# Mutations at the interface of a nanobody and the thioesterase THEM4

The target was the acyl-coenzyme A thioesterase THEM4 from Acidobacteriaceae, or possibly one domain of it.

Target sequence: MTKNTEPPAHPWKPLSHGAPNRCFGCSQTNEVGLRLEFAACEDGTVTAEAMIGDQYEGPPGFVHGGIIATLLDEAMSKANRAHGEIAVTRQLHVEYLHPVPSDEVVRIEGRVERAEGRKLWTMGRILNQSGKELTTAKGFFIALRKATADSLRRE

The site comprised a short strand, Ala48 to Ala50, and neighbouring loops. These presented nonpolar residues such as Leu34, Leu36, Met51 and Val105 among the charged Arg35, Glu37, Asp103 and Glu104. The binder was a 121-residue nanobody, numbered sequentially rather than by an antibody scheme.

Starting sequence: QVQLVETGGGLVQPGGSLRLSCTASGFDISKFPMNWVRQAPGKGLEWLSGIGSRLGRTYYADSVKGRFTISRDNAKNTLYLQMNSLQPDDTAVYFCARTHGSSWGSGFDYWGQGTQVTVSS

This is the structural model for those sequences.
């Protein structure tokens, strides 16, 4: 008997984007944006499965380095939100280990490593389907306010 | 206007096969990731399979891997799902769906009306 092993995009605790906005990374209404959707895991990691189209290429066949940075910044920002903080990027350090292919499924992850007062140190990474790290990042963020129950809800 | 139309559903005995078709109009199927999704009676939506836009790489949910094959014919602007070794648990309405944005396995903006597949002895 065949069983559905994983339903798509229905985490038990959906990650909220807050009020509607035009974010290039995650807004579903930004016509030129990436429209990423992240889910939170029980261990505090946030994840997205994504396929980045060729309109976002740098070298032919590969995602532009600036788009890669956007993917990572978005994952880390969502991790901060899942950790209870709405924060802004102060520093972002990206290690481009291997090219990220366009038009192939990748996994994008973010997780808060340390938080002290309004400061958060968050990591991100992009993995291929075999689990190989293609890109890693560390970010330093400054919290603007706490995420509330309303700011954590999806509409 | 974007439209997706599924055909090829029907009644089949356990162990049987069907091939579903999804004809697209109003857009080029090769420019978007395309997907098959089903909804069994009283259940939520289940993503089954997807095919990438440019490279045409194929991906499958564990529940159908090895039994179902996604393919497309870009000249006919048509997506296919070959379903083999069908079992009663495969009874559902089957939809094709176009991916919206960069999310994989979710985030669909256009759907067909679906085609019923019934697997019954």
């Amino acid at each position: 008997m065949t069983k559905n092993t994983e339903p798509p995009a229905h985490p038990w605790k959906p990650l909220s984007h807050g009020a509607p906005n035009r974010c290039f990374g995650c807004s579903q209404t930004n016509e030129v944006g990436l429209r990423l959707e992240f889910a939170a895991c029980e261990d505090g990691t946030v994840t997205a499965e994504a396929m980045i189209g060729d309109q976002y290429e740098g070298p032919p066949g590969f995602v532009h380095g600036g788009i890669i940075a956007t993917l990572l910044d978005e994952a880390m920002s969502k991790a901060n939100r899942a950790h209870g903080e709405i924060a802004v990027t102060r520093q972002l350090h990206v290690e481009y280990l291997h090219p990220v292919p366009s038009d192939e499924v990748v996994r994008i992850e973010g997780r808060v490593e340390r938080a002290e007062g309004r400061k958060l140190w968050t990591m991100g990474r992009i993995l291929n389907q075999s689990g190989k790290e293609l890109t890693t990042a560390k970010g330093f963020f400054i919290a603007l306010r706490k995420a509330t129950a309303d700011s954590l809800r999806r509409e | 206007q974007v439209q997706l139309v599924e055909t090829g559903g029907g009644l089949v005995q356990p162990g049987g096969s069907l091939r579903l078709s999804c004809t697209a109009s109003g857009f080029d199927i090769s420019k978007f990731p395309m997907n098959w999704v089903r909804q069994a009676p009283g259940k939520g939506l289940e993503w089954l399979s997807g095919i990438g836009s440019r490279l045409g790489r194929t991906y499958y949910a564990d529940s159908v891997k090895g039994r179902f094959t996604i393919s497309r014919d870009n000249a006919k602007n048509t997506l296919y799902l070959q379903m083999n070794s069908l079992q009663p648990d495969d009874t559902a309405v089957y939809f094709c769906a176009r991916t919206h944005g960069s999310s994989w396995g979710s985030g669909f903006d256009y759907w067909g009306q679906g085609t019923q597949v019934t697997v019954s002895s």

All structures and outcomes were computed predictions, with nothing measured in a laboratory. Each mutant was made from, and compared with, the best design so far, called the reference.

## Serine 53 to histidine

For this mutation, the predicted result was greatly reduced binding. In the binder's CDR2, Ser53 had hydrogen-bonded to target Asp103 through both backbone and side chain. The larger ring may not have suited that starting arrangement, but the mutant could not be placed reliably, so the cause remained uncertain. Serine stayed.

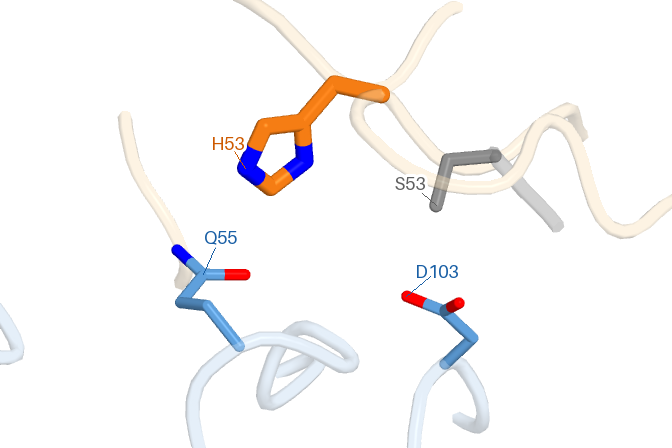
Serine 53 to histidine beside target Gln55 and Asp103, with the old side chain gray, the new one orange and target residues blue. Dashes in these pictures mark polar contacts in a single prediction; a bond that most other predictions lack is treated as absent in the text.

## Histidine 100 to aspartate, tryptophan 104 to valine, glycine 105 to isoleucine

In this CDR3 mutant, the binder's predicted hold was far weaker. Binder His100 had hydrogen-bonded to target Gln28 and Arg35, Trp104 had covered target Glu49, Ala50, Met51 and Val105, and Gly105 had lacked a steady partner. Losing both rings plausibly cost packing, although no dependable pose emerged. The mutant was discarded.

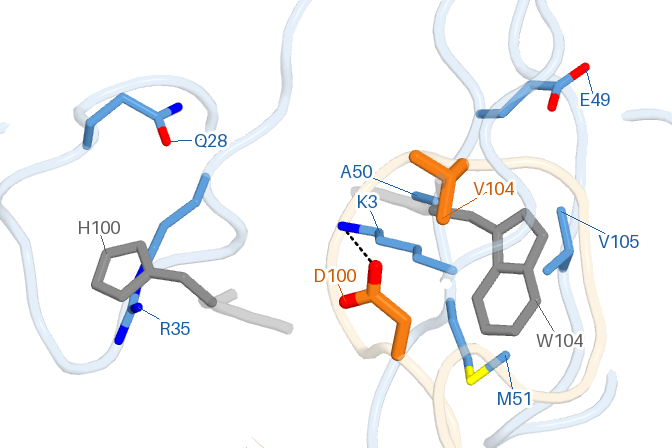
Tryptophan 104 to valine and histidine 100 to aspartate, with target Arg35, Glu49, Met51 and Val105.

## Arginine 54 to histidine, leucine 55 to tyrosine, histidine 100 to asparagine, glycine 101 to tryptophan

Modelled target engagement fell relative to the reference. Binder Arg54 had formed a salt bridge with target Glu57, which a mostly neutral histidine would struggle to keep, and the backbone of binder Leu55 had bonded to target Asp103. Tryptophan also added bulk where glycine had grazed target Leu34 and Arg35. The new arrangement was uncertain, and no mutation could be singled out. None was kept.

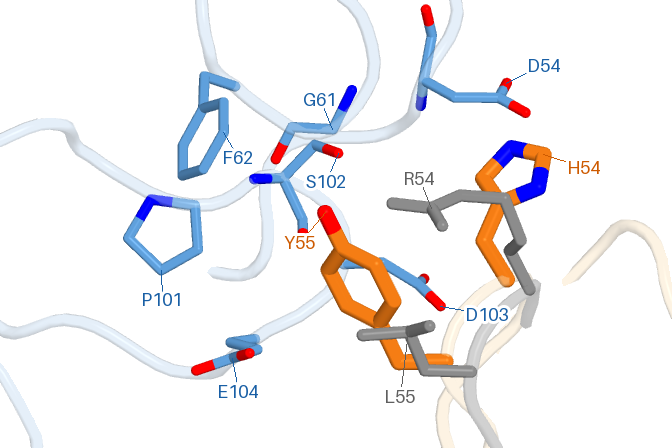
Arginine 54 to histidine and leucine 55 to tyrosine, overlaid on the earlier pose near target Ser102 and Asp103.

## Serine 53 to histidine, arginine 54 to histidine, tyrosine 59 to isoleucine

The computed verdict on these mutations was severely weakened binding. Binder Tyr59 had rested against target Met51, Val105 and Gln129 and hydrogen-bonded to the Val105 backbone. Isoleucine's side chain cannot make that bond, but histidine 53 had already been costly alone, and the new contacts were unresolved. The reference stood.

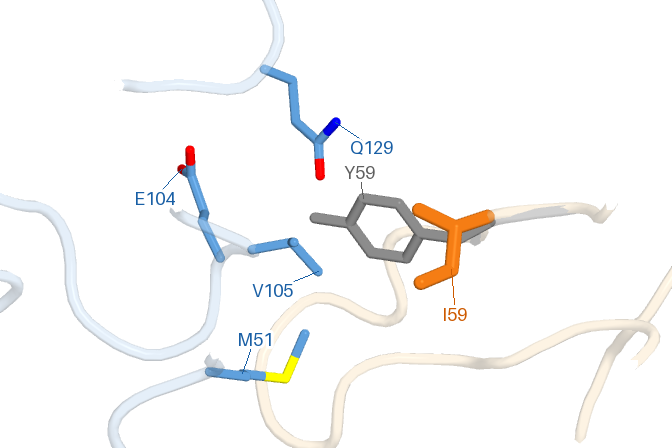
Tyrosine 59 to isoleucine, overlaid on the earlier pose near target Met51, Val105 and Gln129.

## Arginine 54 to serine, serine 103 to tyrosine, tryptophan 104 to alanine

In this binder, the three mutations were predicted to reduce binding sharply. They removed a salt-bridging charge and a broad packing surface, and put a ring where binder Ser103 had bonded to the backbone of target Arg35 and Glu37. Any of these could have mattered. The mutant had no trustworthy pose and was dropped.

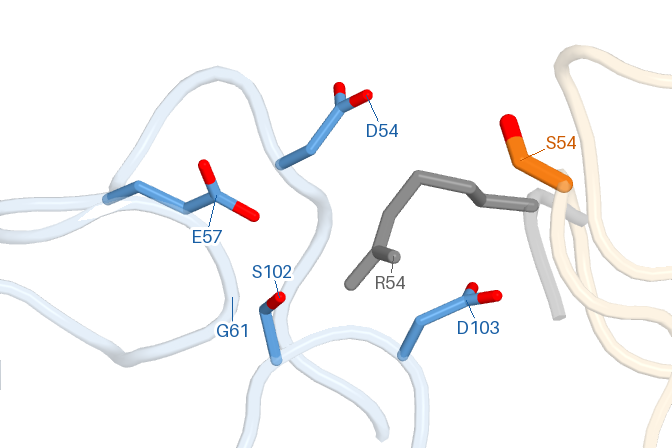
Arginine 54 to serine, overlaid on the earlier pose near target Glu57, Ser102 and Asp103.

## Serine 53 to histidine, serine 103 to asparagine, serine 106 to threonine

For this combination, the predicted result was enhanced binding. The binder shifted, and its Asn103 lay against target Leu36 and Glu37, retaining a hydrogen bond to the Glu37 backbone. Binder Thr106 lost serine's bond to target Glu37, while His53 only brushed target Gly53, Asp54 and Asp103. The added packing or the shift may have offset the previously costly histidine. All three mutations entered the reference.

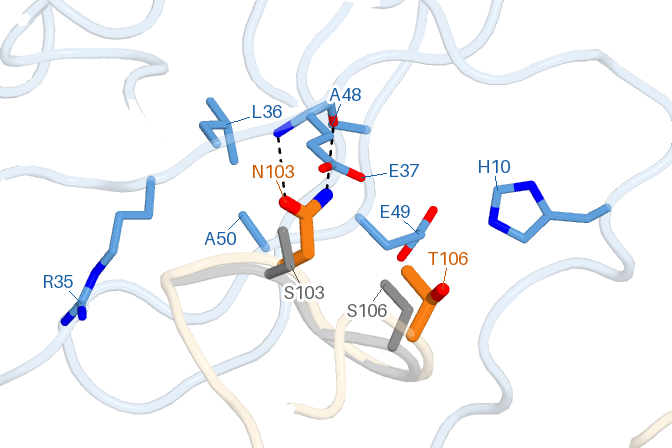
Serine 103 to asparagine and serine 106 to threonine, with target His10, Leu36 and Glu37.

## Asparagine 103 to methionine

With methionine here, the binder's modelled hold was much weaker. Its longer side chain lacks the amide that had bonded to the backbone of target Glu37. No reliable pose was found, but the loss suggested a need for a compact polar residue. Asparagine was retained.

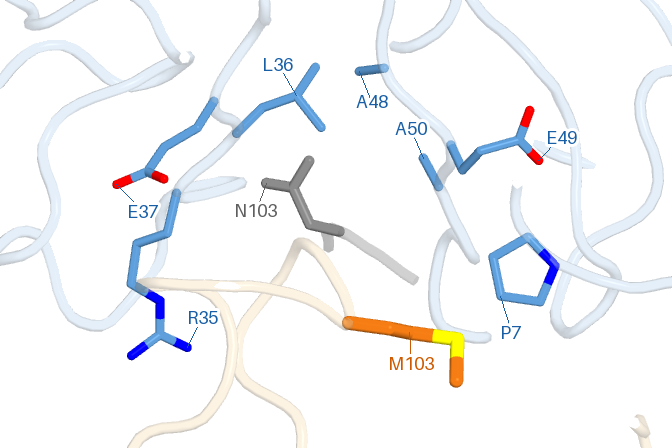
Asparagine 103 to methionine, overlaid on the earlier pose near target Leu36 and Glu37.

## Serine 102 to histidine, asparagine 103 to arginine, tryptophan 104 to arginine, glycine 105 to leucine

Predicted engagement dropped far below that of the reference. Binder Ser102 had paired backbone to backbone with target Leu34 and Met51, as Trp104 had with target Glu49. Such pairing demands close approach, which the new bulk and charge may have prevented. The mutant's placement was uncertain, and it was set aside.

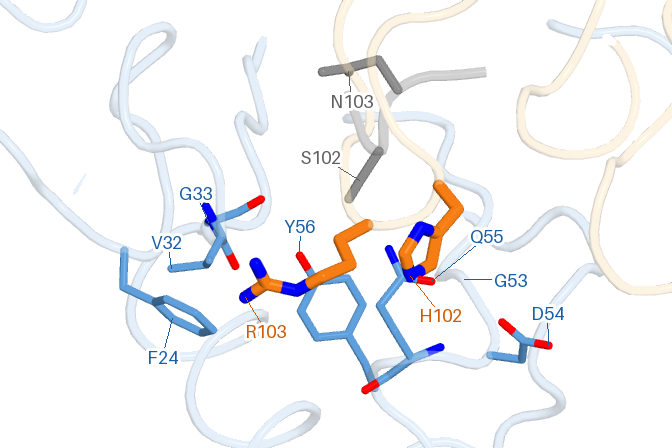
Serine 102 to histidine and asparagine 103 to arginine, overlaid on the earlier pose with target Phe24, Val32, Asp54 and Tyr56.

## Histidine 100 to glycine

The computed verdict on this mutation was greatly weakened binding. Binder His100 had leaned on target Arg35 and made a backbone hydrogen bond to it. Glycine presumably gave up the packing without compensation, though its contacts could not be established. Histidine stayed.

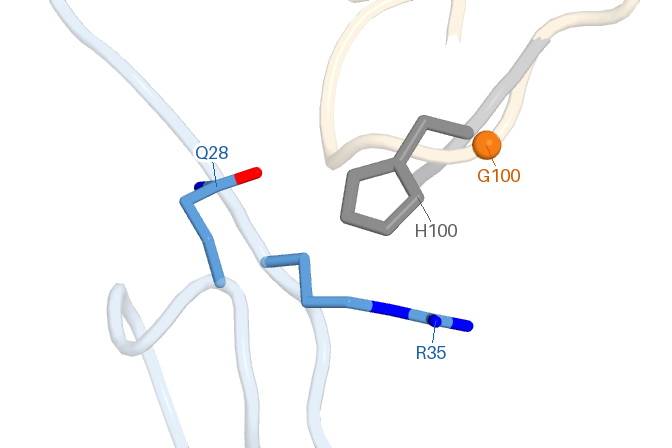
Histidine 100 to glycine, overlaid on the earlier pose near target Gln28 and Arg35.

## Proline 33 to isoleucine, serine 102 to valine, tryptophan 104 to phenylalanine, phenylalanine 108 to tyrosine

In this binder, the four mutations boosted predicted binding. Binder Val102 kept both backbone pairings and exchanged serine's hydroxyl bond for packing against target Leu34, Leu36 and Ile52, a nonpolar cluster suited to its methyl groups. In CDR1, Ile33 pressed on target Met51, which proline had scarcely reached. Binder Phe104 preserved tryptophan's contacts, and Tyr108 skimmed target His10.

The pose also shifted, bringing binder His53 onto target Met51 and framework Trp111 onto target Pro7 and Pro8. Broader nonpolar contact probably helped, but the credit belonged to the set, which became the reference.

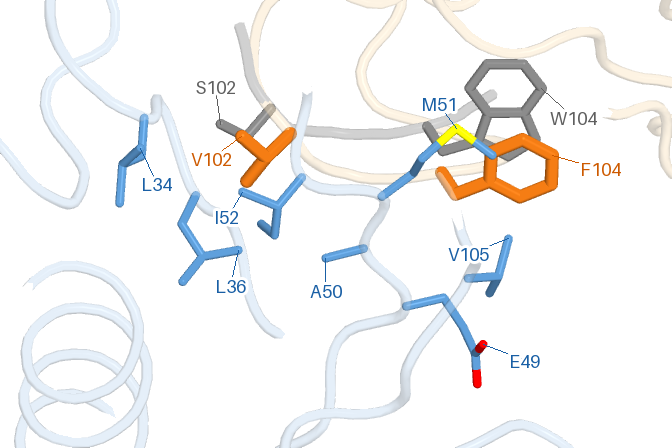
Serine 102 to valine and tryptophan 104 to phenylalanine, with target Leu34, Leu36, Met51, Ile52 and Val105.

## Histidine 100 to tyrosine

For tyrosine here, the predicted result was reduced binding. In a shifted pose, the ring lay against target Glu31 and Arg35, hydrogen-bonding to the Glu31 backbone instead of Arg35. Binder Val102 also reached target Tyr56, and Asn103 bonded to the backbone of target Arg35. These contacts did not explain the decline. The reference stood.

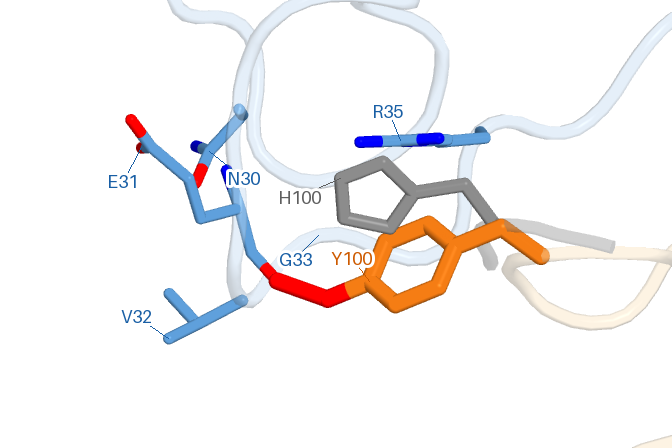
Histidine 100 to tyrosine, with target Glu31 and Arg35.

## Phenylalanine 104 to isoleucine

In the isoleucine mutant, the binder's expected hold was weaker. The residue kept the same partners, and binder Val102 gained target Ala50, but binder His53 lost its packing against target Met51. A flat aromatic ring may have covered this surface better than a branched chain. Phenylalanine was kept.

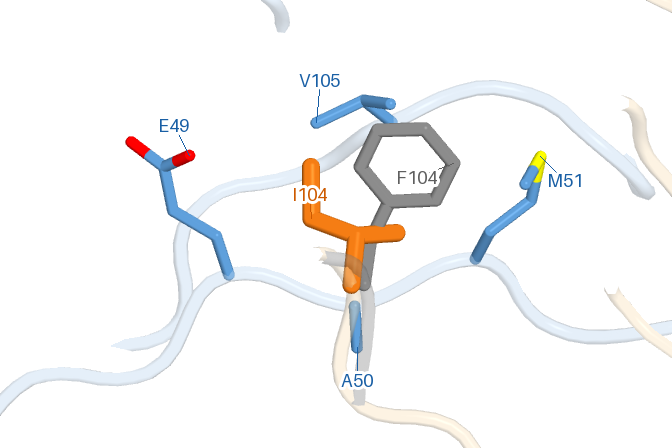
Phenylalanine 104 to isoleucine, with target Glu49, Ala50, Met51 and Val105.

## Histidine 53 to serine

This reversion lowered modelled engagement relative to the reference. Binder His53 by then rested on target Met51 and Gly53 and hydrogen-bonded to Asp103, whereas serine made only glancing contact with Met51 and Asp103. The residue preferred at the start seemed too short for the shifted pose, and histidine remained.

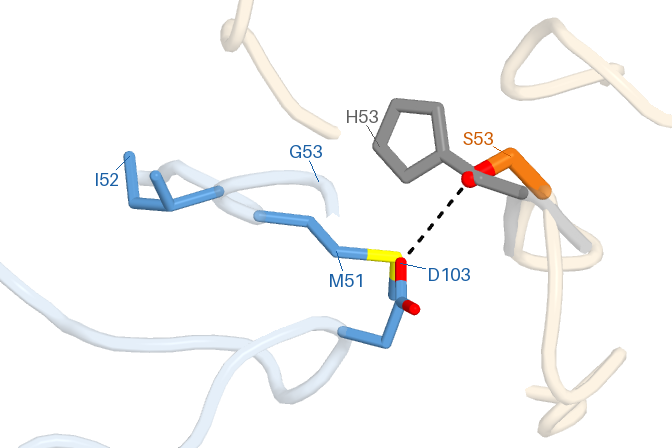
Histidine 53 to serine, with target Met51, Gly53 and Asp103.

## Histidine 100 to glycine

The computed verdict on this repeated mutation was improved binding. Binder Gly100 hardly met target Arg35, but binder Asp109 gained a salt bridge to it. Removing the ring may have let the charges pair in the shifted pose, which would explain why the same mutation had been harmful earlier. Glycine was carried forward.

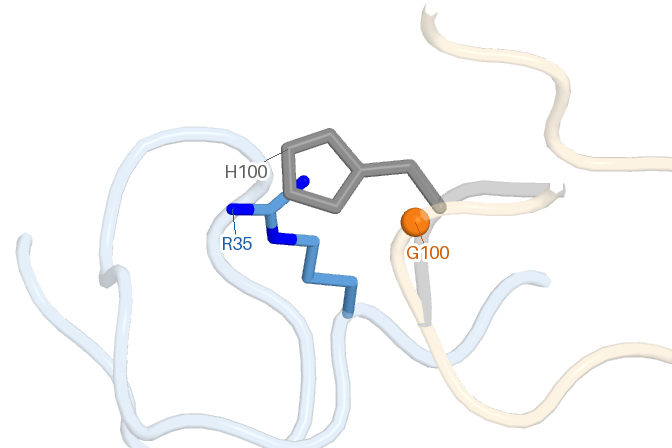
Histidine 100 to glycine, with target Arg35.

## Histidine 53 to threonine, arginine 57 to leucine, valine 102 to serine, asparagine 103 to lysine

In this binder, these mutations cut predicted binding steeply. They replaced the binder side chains that had hydrogen-bonded to target Asp103 and Glu37, formed a salt bridge with Glu104, and fitted against Leu34, Leu36 and Ile52. No credible pose emerged, and the individual costs could not be separated. The mutant was discarded.

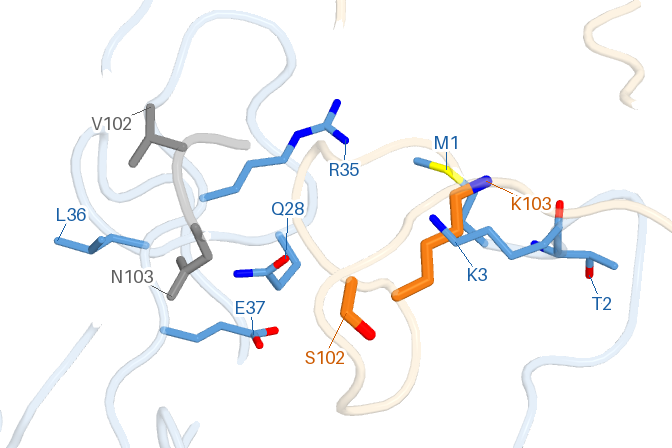
Valine 102 to serine and asparagine 103 to lysine, overlaid on the earlier pose near target Arg35, Leu36 and Glu37.

## The resulting nanobody

The best design differed from the start by Ile33, His53, Gly100, Val102, Asn103, Phe104, Thr106 and Tyr108. Its predicted binding was far better, although the modelled interface was only moderately confident.

Final sequence: QVQLVETGGGLVQPGGSLRLSCTASGFDISKFIMNWVRQAPGKGLEWLSGIGHRLGRTYYADSVKGRFTISRDNAKNTLYLQMNSLQPDDTAVYFCARTGGVNFGTGYDYWGQGTQVTVSS

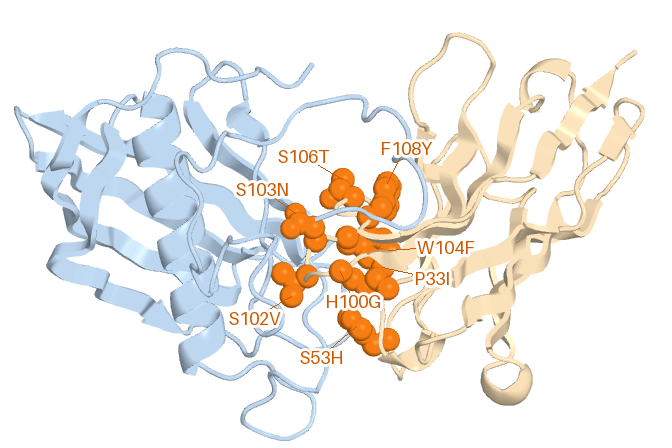
The final complex, with the target pale blue, the binder pale orange and side chains that differ from the start as orange spheres.

## What the target asked of a binder

The predictions favored a CDR3 whose backbone paired with target Leu34, Glu49 and Met51. Along that stretch they preferred a compact hydrogen-bonding residue at binder position 103 and an aromatic ring at 104. Nonpolar Val102 and Ile33 added packing, though neither was tested alone. In CDR2, Tyr59 covered target Met51 and Val105, while Arg54 and Arg57 paired with target Asp54 and Glu104 in the final model.

Two preferences depended on context. Binder His53, reaching target Asp103, and Gly100, apparently leaving target Arg35 to binder Asp109, were favored only with other mutations present. The predictions argued against methionine at 103, isoleucine at 104 and tyrosine at 100, and against every tested combination that removed a CDR2 arginine, stripped the ring from 104 or put a large residue at 103.